Redesigning a minibinder against a Legionellales metal-binding protein

The surface that the binder covered on this target, a metal-binding protein from Legionellales, was a patchwork of helix, strand and loop, with hydrophobic side chains set among acidic ones.

Target sequence, possibly a single domain: MVFLFNIIIFMNLNKHALINKPVHEIFVLNERLPSFINDKVEIKCTYSVKQLTDFYELSLITASVLPIICQRCLEVFSYDYHNQTQLAICQNIQKAQDLMAEYEVILSETGHINLPDILIDELYLWAPDKHLNLNECQTHKSTV

Starting binder, 75 residues: MPFDTRPYRLAFNLLRILLDAAGGGGGGSSDFREILAAFTSLYDELMSRPGNSPEERKMQRRFADAIERRLAARQ

Modelled complex:
Amino acid sequence: MVFLFNIIIFMNLNKHALINKPVHEIFVLNERLPSFINDKVEIKCTYSVKQLTDFYELSLITASVLPIICQRCLEVFSYDYHNQTQLAICQNIQKAQDLMAEYEVILSETGHINLPDILIDELYLWAPDKHLNLNECQTHKSTV
Amino acid sequence: MPFDTRPYRLAFNLLRILLDAAGGGGGGSSDFREILAAFTSLYDELMSRPGNSPEERKMQRRFADAIERRLAARQ
Repeated sequence: MVFLFNIIIFMNLNKHALINKPVHEIFVLNERLPSFINDKVEIKCTYSVKQLTDFYELSLITASVLPIICQRCLEVFSYDYHNQTQLAICQNIQKAQDLMAEYEVILSETGHINLPDILIDELYLWAPDKHLNLNECQTHKSTV
Repeated sequence: MPFDTRPYRLAFNLLRILLDAAGGGGGGSSDFREILAAFTSLYDELMSRPGNSPEERKMQRRFADAIERRLAARQ
């Protein structure tokens, strides 16, 4: 068993575009998480890469049970997280700025990406930081 | 989303590229100056917006918090 803790794992976009099918992988994230996520998280990820004329498309499906610290009542709750994202990945900043008019964009000058870093950004963009249902929030529960 | 998330995603990504170049040996990226200019332009635009919706104001706070945490992790 290879110990991967301190190893940065890069995904080769061209290699995965040639595979041209979904890959299923589980990531454990413990560093640089949003402050409202209480503990390390396990994310089940299904991803595929498609090569287009002048950029790659990464399709990303994620699922996790997130330990959220509700920023309203400060109680920790489990959130059943699901998301689906399409990302345009290109190799120079000028192209990235042009594509941003149509796509969610990531710059990769090397043709490699760090998928854990992308997943952390997904959490910053989409994860809740409060109970979605006020009836479940300790501050807003009522006797009514 | 009630606001455009595309500039935030790119800004998160560019920040990592810049921090890796600064921490790992400086000038490793061939386009470092252009990436820094692009990040700075995004940062100034995103943080100077009036925050028209509660959801966008929340994202602005998350963006600021992410920057702070990533800078602290380097030092």

The binder's first helix lay across the target's M100, E104, L107 and D121. Its second helix reached the target's I93, and its third met the target's Y124 and nearby loops. All structures and outcomes here came from computational prediction, and none was measured. In each round, a script made swaps in the current lead, the best binder so far.

Round 1 introduced P2->R + I35->K + A38->V, and predicted binding was stronger. The binder's K35 kept the isoleucine's packing on target I93 and L107 and added a salt bridge to E109, as lysine can with its greasy stem and charged tip. Binder V38 extended the alanine's contact with target I93 to Q97, while R2 only grazed target W126. Although no swap could be credited alone, all three were carried forward.

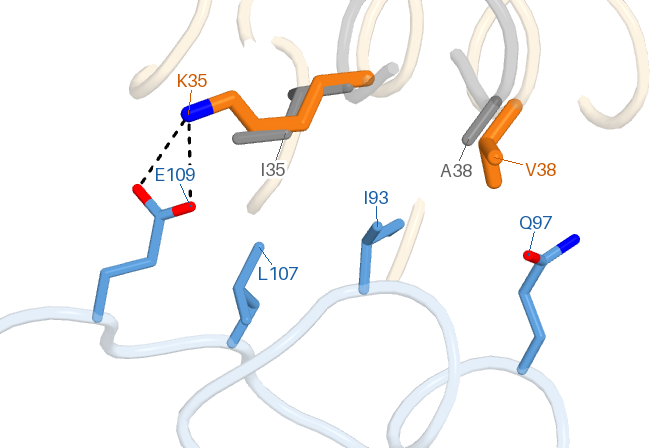
I35->K and A38->V beside target I93, Q97, L107 and E109, with old side chains gray, new ones orange and target residues blue. The close-ups each come from a single predicted structure, whose polar contacts are dashed; the text follows the consensus of the predictions, so the two can differ.

In round 2, R2->F + Y8->I + R62->V left the ranking essentially unchanged. The binder's R62 had packed on target F36 and Y124, hydrogen-bonded to the backbone of Y124 and A127, and formed a salt bridge with D129. Valine kept only the Y124 packing. Binder F2 found no lasting contact, but I8 settled against target L125 and K58 reached the A127 backbone, perhaps compensating. The current lead stayed.

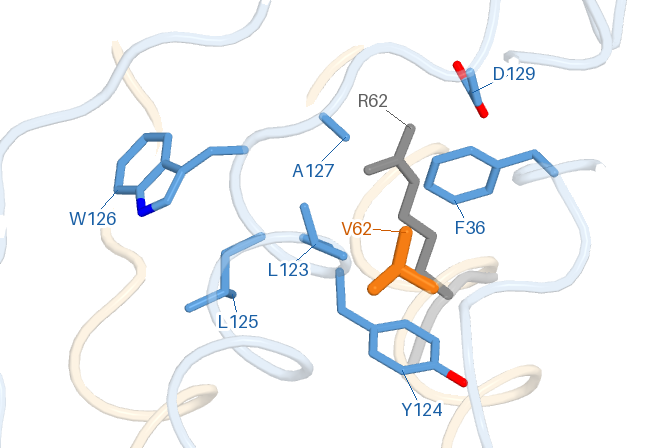
R62->V near target F36, Y124, A127 and D129.

The predicted effect of R6->K + L14->I + I17->V, in round 3, was negative. Lysine at binder position 6 still lay against target M100, Y103 and E104 but lost the arginine's hydrogen bond to the A101 backbone. Binder I14 kept the contact with target I93, whereas the shorter V17 drew back from L107. Either loss could have mattered, and the swaps were dropped.

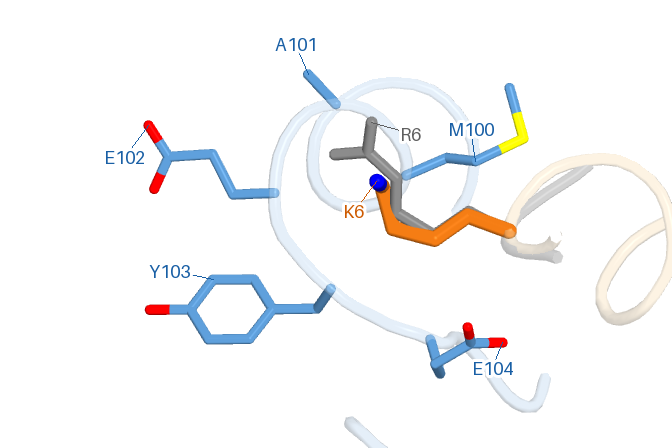
R6->K against the target stretch from M100 to E104.

Round 4 tried K35->N + R62->L + R69->L, which ranked about level with the current lead and was not kept. Binder N35 traded packing and a salt bridge for a hydrogen bond to target E109. Binder L62 still covered target F36 and Y124 without the arginine's polar bonds, and position 69 lost only glancing contacts. As in round 2, binder K58 picked up the target's A127 backbone, possibly covering for R62.

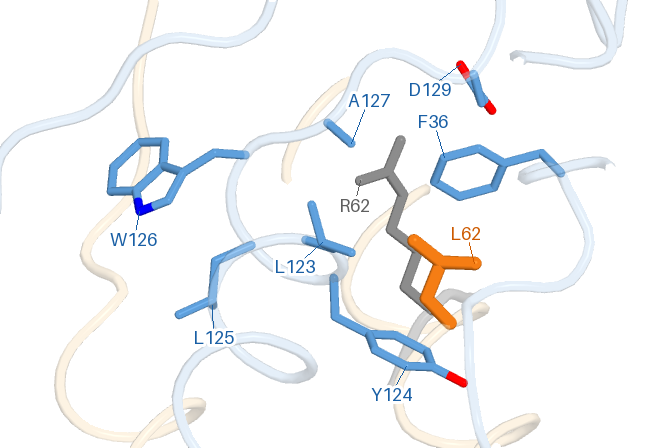
R62->L near target F36, Y124, A127 and D129.

With R2->Y + L42->F + D65->P, round 5 was predicted to destabilize the complex. Binder F42 rested on target M100 as the leucine had, while Y2 and P65 gave up faint contacts. Elsewhere, binder T5 and F12 slipped off target L125, and L10 off A96. Proline lacks the amide hydrogen that a helix needs, so P65 may have distorted the third helix. The variant was set aside.

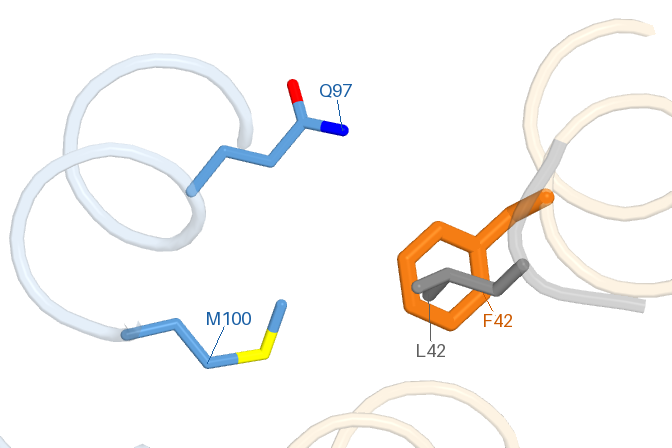
L42->F beside target Q97 and M100.

Round 6 brought T5->N + L10->V + N13->Y, and predicted binding was far weaker. No reliable pose emerged, so only the old contacts could be read. Binder T5 had hydrogen-bonded to target E104, L10 had packed on A96 and M100, and N13 had lain on I106 while bonding to the L107 backbone. A bulky tyrosine plausibly could not replace that small amide at the strand's edge, though the other swaps may have contributed. None was kept.

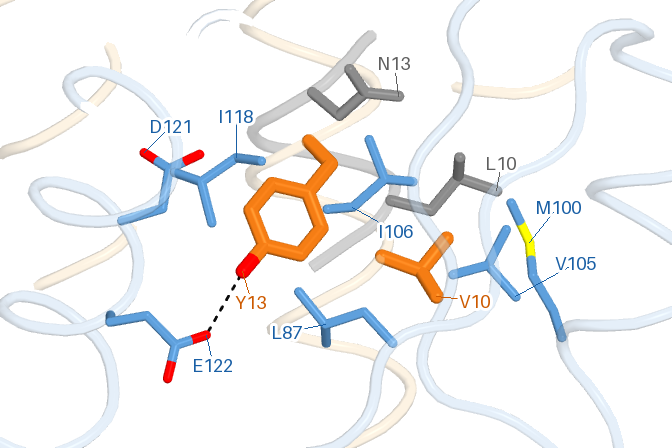
N13->Y and L10->V among target L87, M100, V105 and I106.

In round 7, R6->E + K58->Y + R70->T ranked lower and was discarded. Binder E6 lost the packing on target M100 and the bond to the A101 backbone, and put a negative charge beside E104. Binder T70 exchanged a salt bridge with target D121 for a hydrogen bond to target R32. Binder Y58 gained a hydrogen bond to target D129, but removing positive charge from such an acidic surface probably cost more.

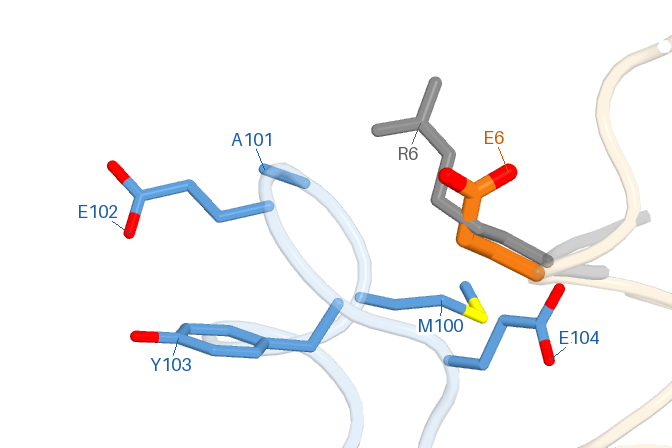
R6->E near target M100, A101, Y103 and E104.

F12->W + R16->I + V38->W, in round 8, was predicted to diminish binding. Both tryptophans added contacts, binder W12 hydrogen-bonding to target D121 and W38 reaching target A96. Binder I16, however, held nothing, where arginine had formed salt bridges with target D117 and D121 and bonded to the D117 backbone. That loss was the likeliest cause, although binder L10 and L14 also came off target A96 and I93. The current lead stood.

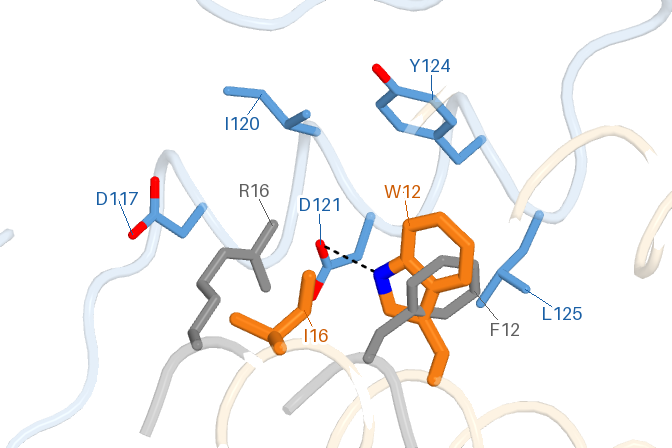
F12->W and R16->I facing target D117, D121, Y124 and L125.

Round 9 made F3->P + T5->P + D31->R, and the predicted effect was positive. Binder P5 packed on target E104 and W126, without the threonine's hydrogen bond or L125 contact, and Y8 now leaned on L125. Binder P3 merely brushed W126, and position 31 had no stable contact before or after. The contacts did not explain the gain. Prolines may have stiffened the start of the first helix, or the added positive charge may have suited the target. This variant became the current lead.

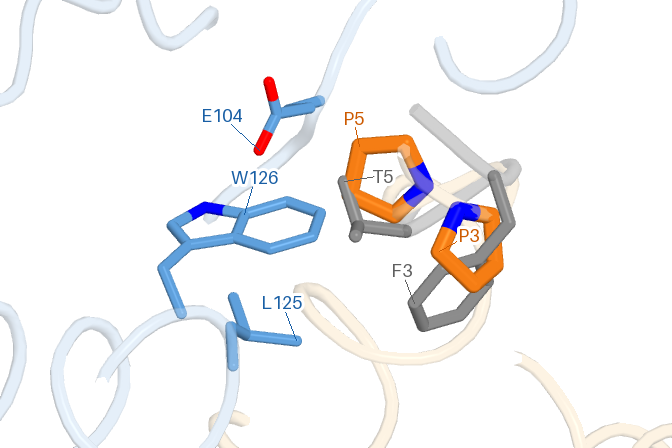
T5->P and F3->P near target E104, L125 and W126.

Round 10 combined R6->I + Y8->F + R9->Q and ranked far lower, with no trustworthy pose. Binder R9 had packed on target L87, E104 and I106 and formed a salt bridge with E104, while R6 had held the A101 backbone. Removing both arginines from around that glutamate seemed a likelier cause than trimming the hydroxyl from binder Y8, which had rested on target L125. The swaps were dropped.

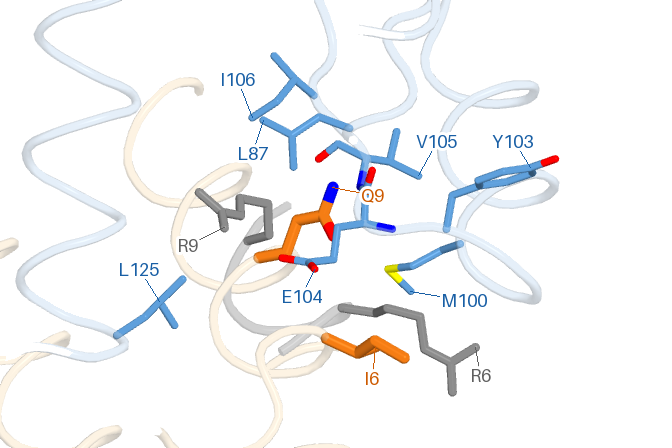
R9->Q and R6->I, laid onto the earlier design's pose, near target L87, M100, E104 and I106.

For R2->K + F12->R + K35->I, in round 11, predicted binding hardly moved. Binder K2 stayed on target W126, and R12 kept D121 and Y124 but left L125. Binder I35 retained target I93 and L107 without the E109 salt bridge, suggesting that this bridge was dispensable, although binder R9 regained one with target E122. Nothing was carried forward.

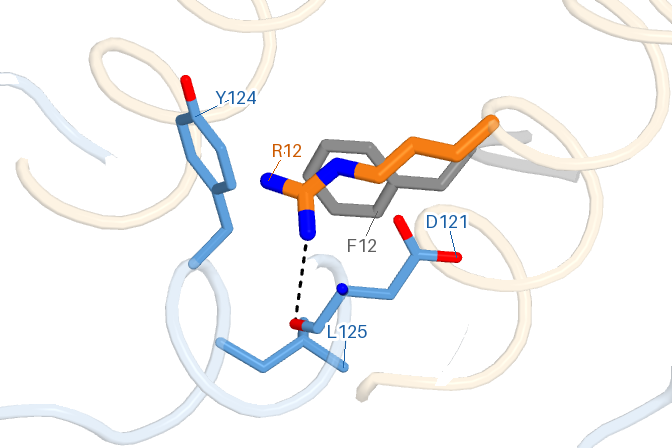
F12->R beside target D121, Y124 and L125.

The predicted effect of round 12, L10->Q + R62->N + D65->E, was neutral, and the current lead remained. Binder Q10 kept target M100 but lost A96. Binder N62 preserved the packing on target F36 and Y124 and the Y124 backbone bond, giving up A127 and D129. The longer E65 reached far enough to hydrogen-bond to target S35, perhaps offsetting those losses.

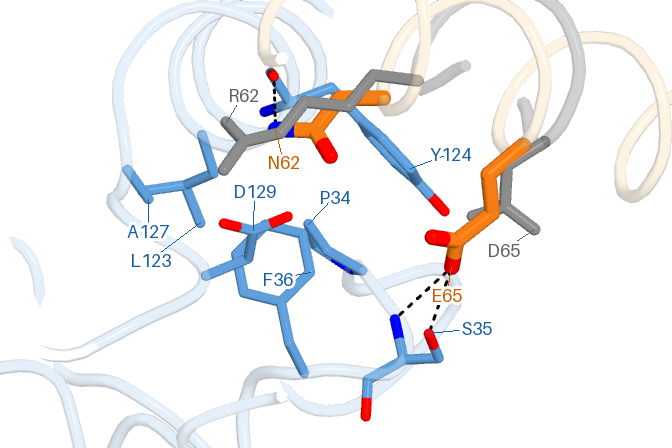
R62->N and D65->E near target S35, F36, Y124 and D129.

In round 13 came R2->Q + L14->Y + V38->N, and predicted binding was weaker. Binder Q2 loosened on target W126. Binder Y14 added target L107 to its I93 contact, but K35 lost both, and the polar N38 only skimmed I93 where valine had packed on I93 and Q97. Poorer coverage of this hydrophobic patch was a reasonable explanation. The variant went no further.

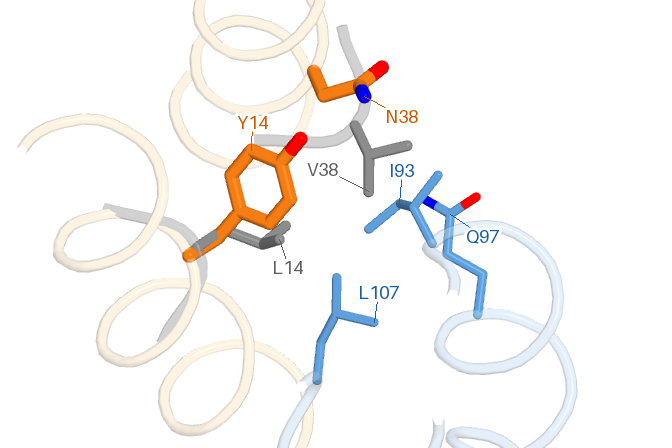
L14->Y and V38->N around target I93, Q97 and L107.

Round 14, P5->A + I17->V + K58->R, made no clear difference to the ranking and was not retained. Binder A5 kept target W126 but lost E104, V17 retreated from L107, and R58 stayed as marginal to D129 as the lysine. Since V17 was tolerated here, suspicion for round 3 shifted toward its other swaps, particularly R6->K.

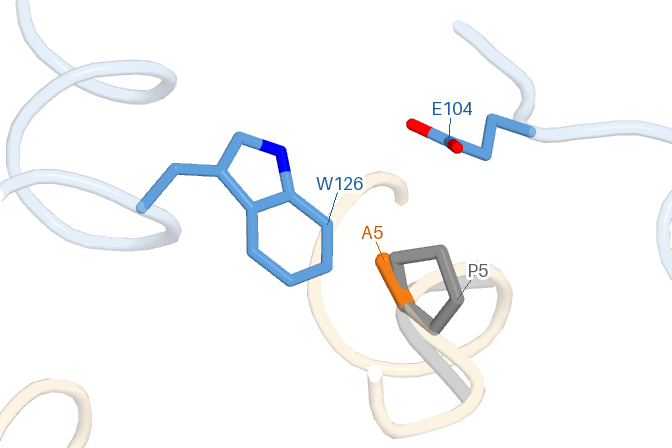
P5->A beside target E104 and W126.

R2->H + K35->Y + D65->F, in round 15, was predicted neither to stabilize nor to destabilize the complex. Binder H2 lay on target W126, and F65 packed on target S35. Binder Y35 covered target I93, L107 and E109 much as lysine had, with a hydrogen bond replacing the salt bridge. These looked like even trades, and the current lead held.

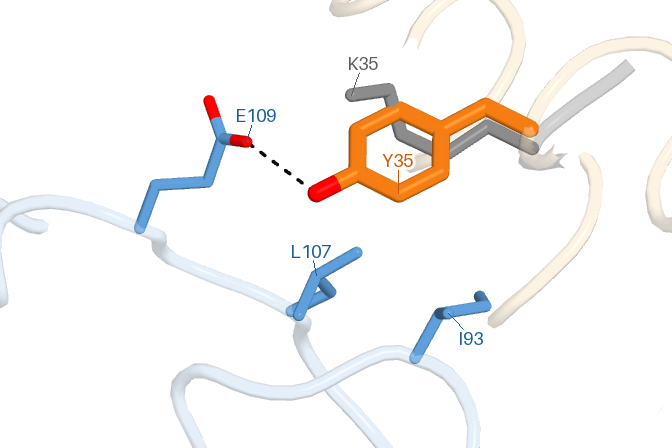
K35->Y against target I93, L107 and E109.

After L10->F + F12->H + L42->V in round 16, predicted binding was about the same. Binder F10 occupied the leucine's place on target A96 and M100, H12 kept D121 and Y124 but not L125, and the shorter V42 no longer reached M100. Binder R9 moved onto target L125 and E122, possibly making up the difference. These swaps were left behind.

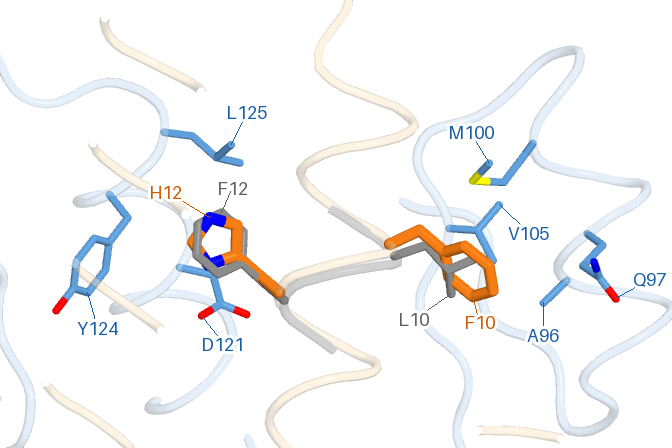
L10->F and F12->H near target A96, M100, D121, Y124 and L125.

Round 17 tested F12->M + K58->R + R62->N, which was predicted to boost binding. Binder M12 kept the phenylalanine's packing on target D121, Y124 and L125, and N62 held target F36 and Y124 while releasing A127 and D129. Binder R58, where lysine had scarcely reached the target, now bonded to the L125 and A127 backbone and packed on W126. K58->R and R62->N had each appeared in neutral rounds, so the smaller N62 may have made room for R58, though M12 could also have helped. All three were kept.

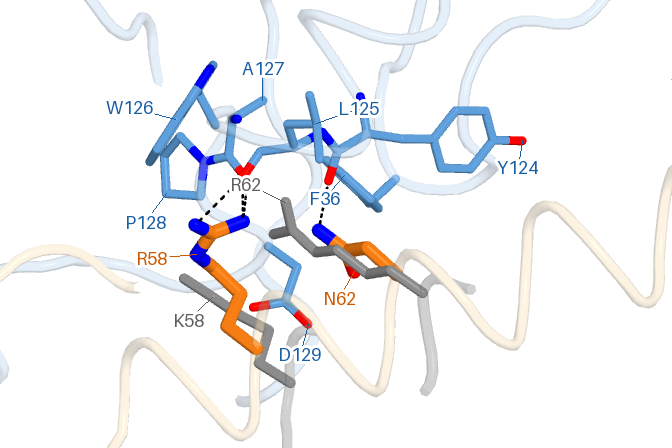
R62->N and K58->R along target F36, Y124, L125, W126 and A127.

That design was the best overall. It carried the swaps of rounds 1, 9 and 17 and ranked far higher than the start, with a confidently predicted interface.

Final binder: MRPDPRPYRLAMNLLRILLDAAGGGGGGSSRFREKLAVFTSLYDELMSRPGNSPEERRMQRNFADAIERRLAARQ

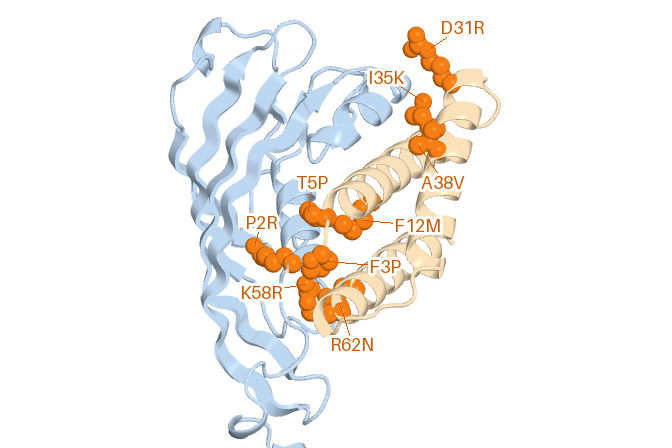
The whole final complex, with the target pale blue, the binder pale orange and side chains that differ from the start as orange spheres.

Because swaps always came in groups, the preferences at single positions remained inferences. The predictions favored a first helix with arginines at binder positions 6, 9 and 16, serving the target's A101 backbone, E104, E122, D117 and D121, and a small amide at 13 for the L107 backbone. Around this core, they favored hydrophobic side chains at binder 14 and 38 over target I93, and methionine at 12 over Y124 and L125. On the third helix, the preferred pairing was arginine at 58 with asparagine at 62, bonding to the target backbone around Y124 to A127. Binder positions 2, 10, 12, 35 and 62 accepted varied chemistry, and prolines suited positions 3 and 5.

The changes to avoid, on these predictions, were removing the first helix's arginines, placing an acid beside target E104, putting a bulky ring at binder 13 or a polar residue at 38, and setting a proline within the third helix.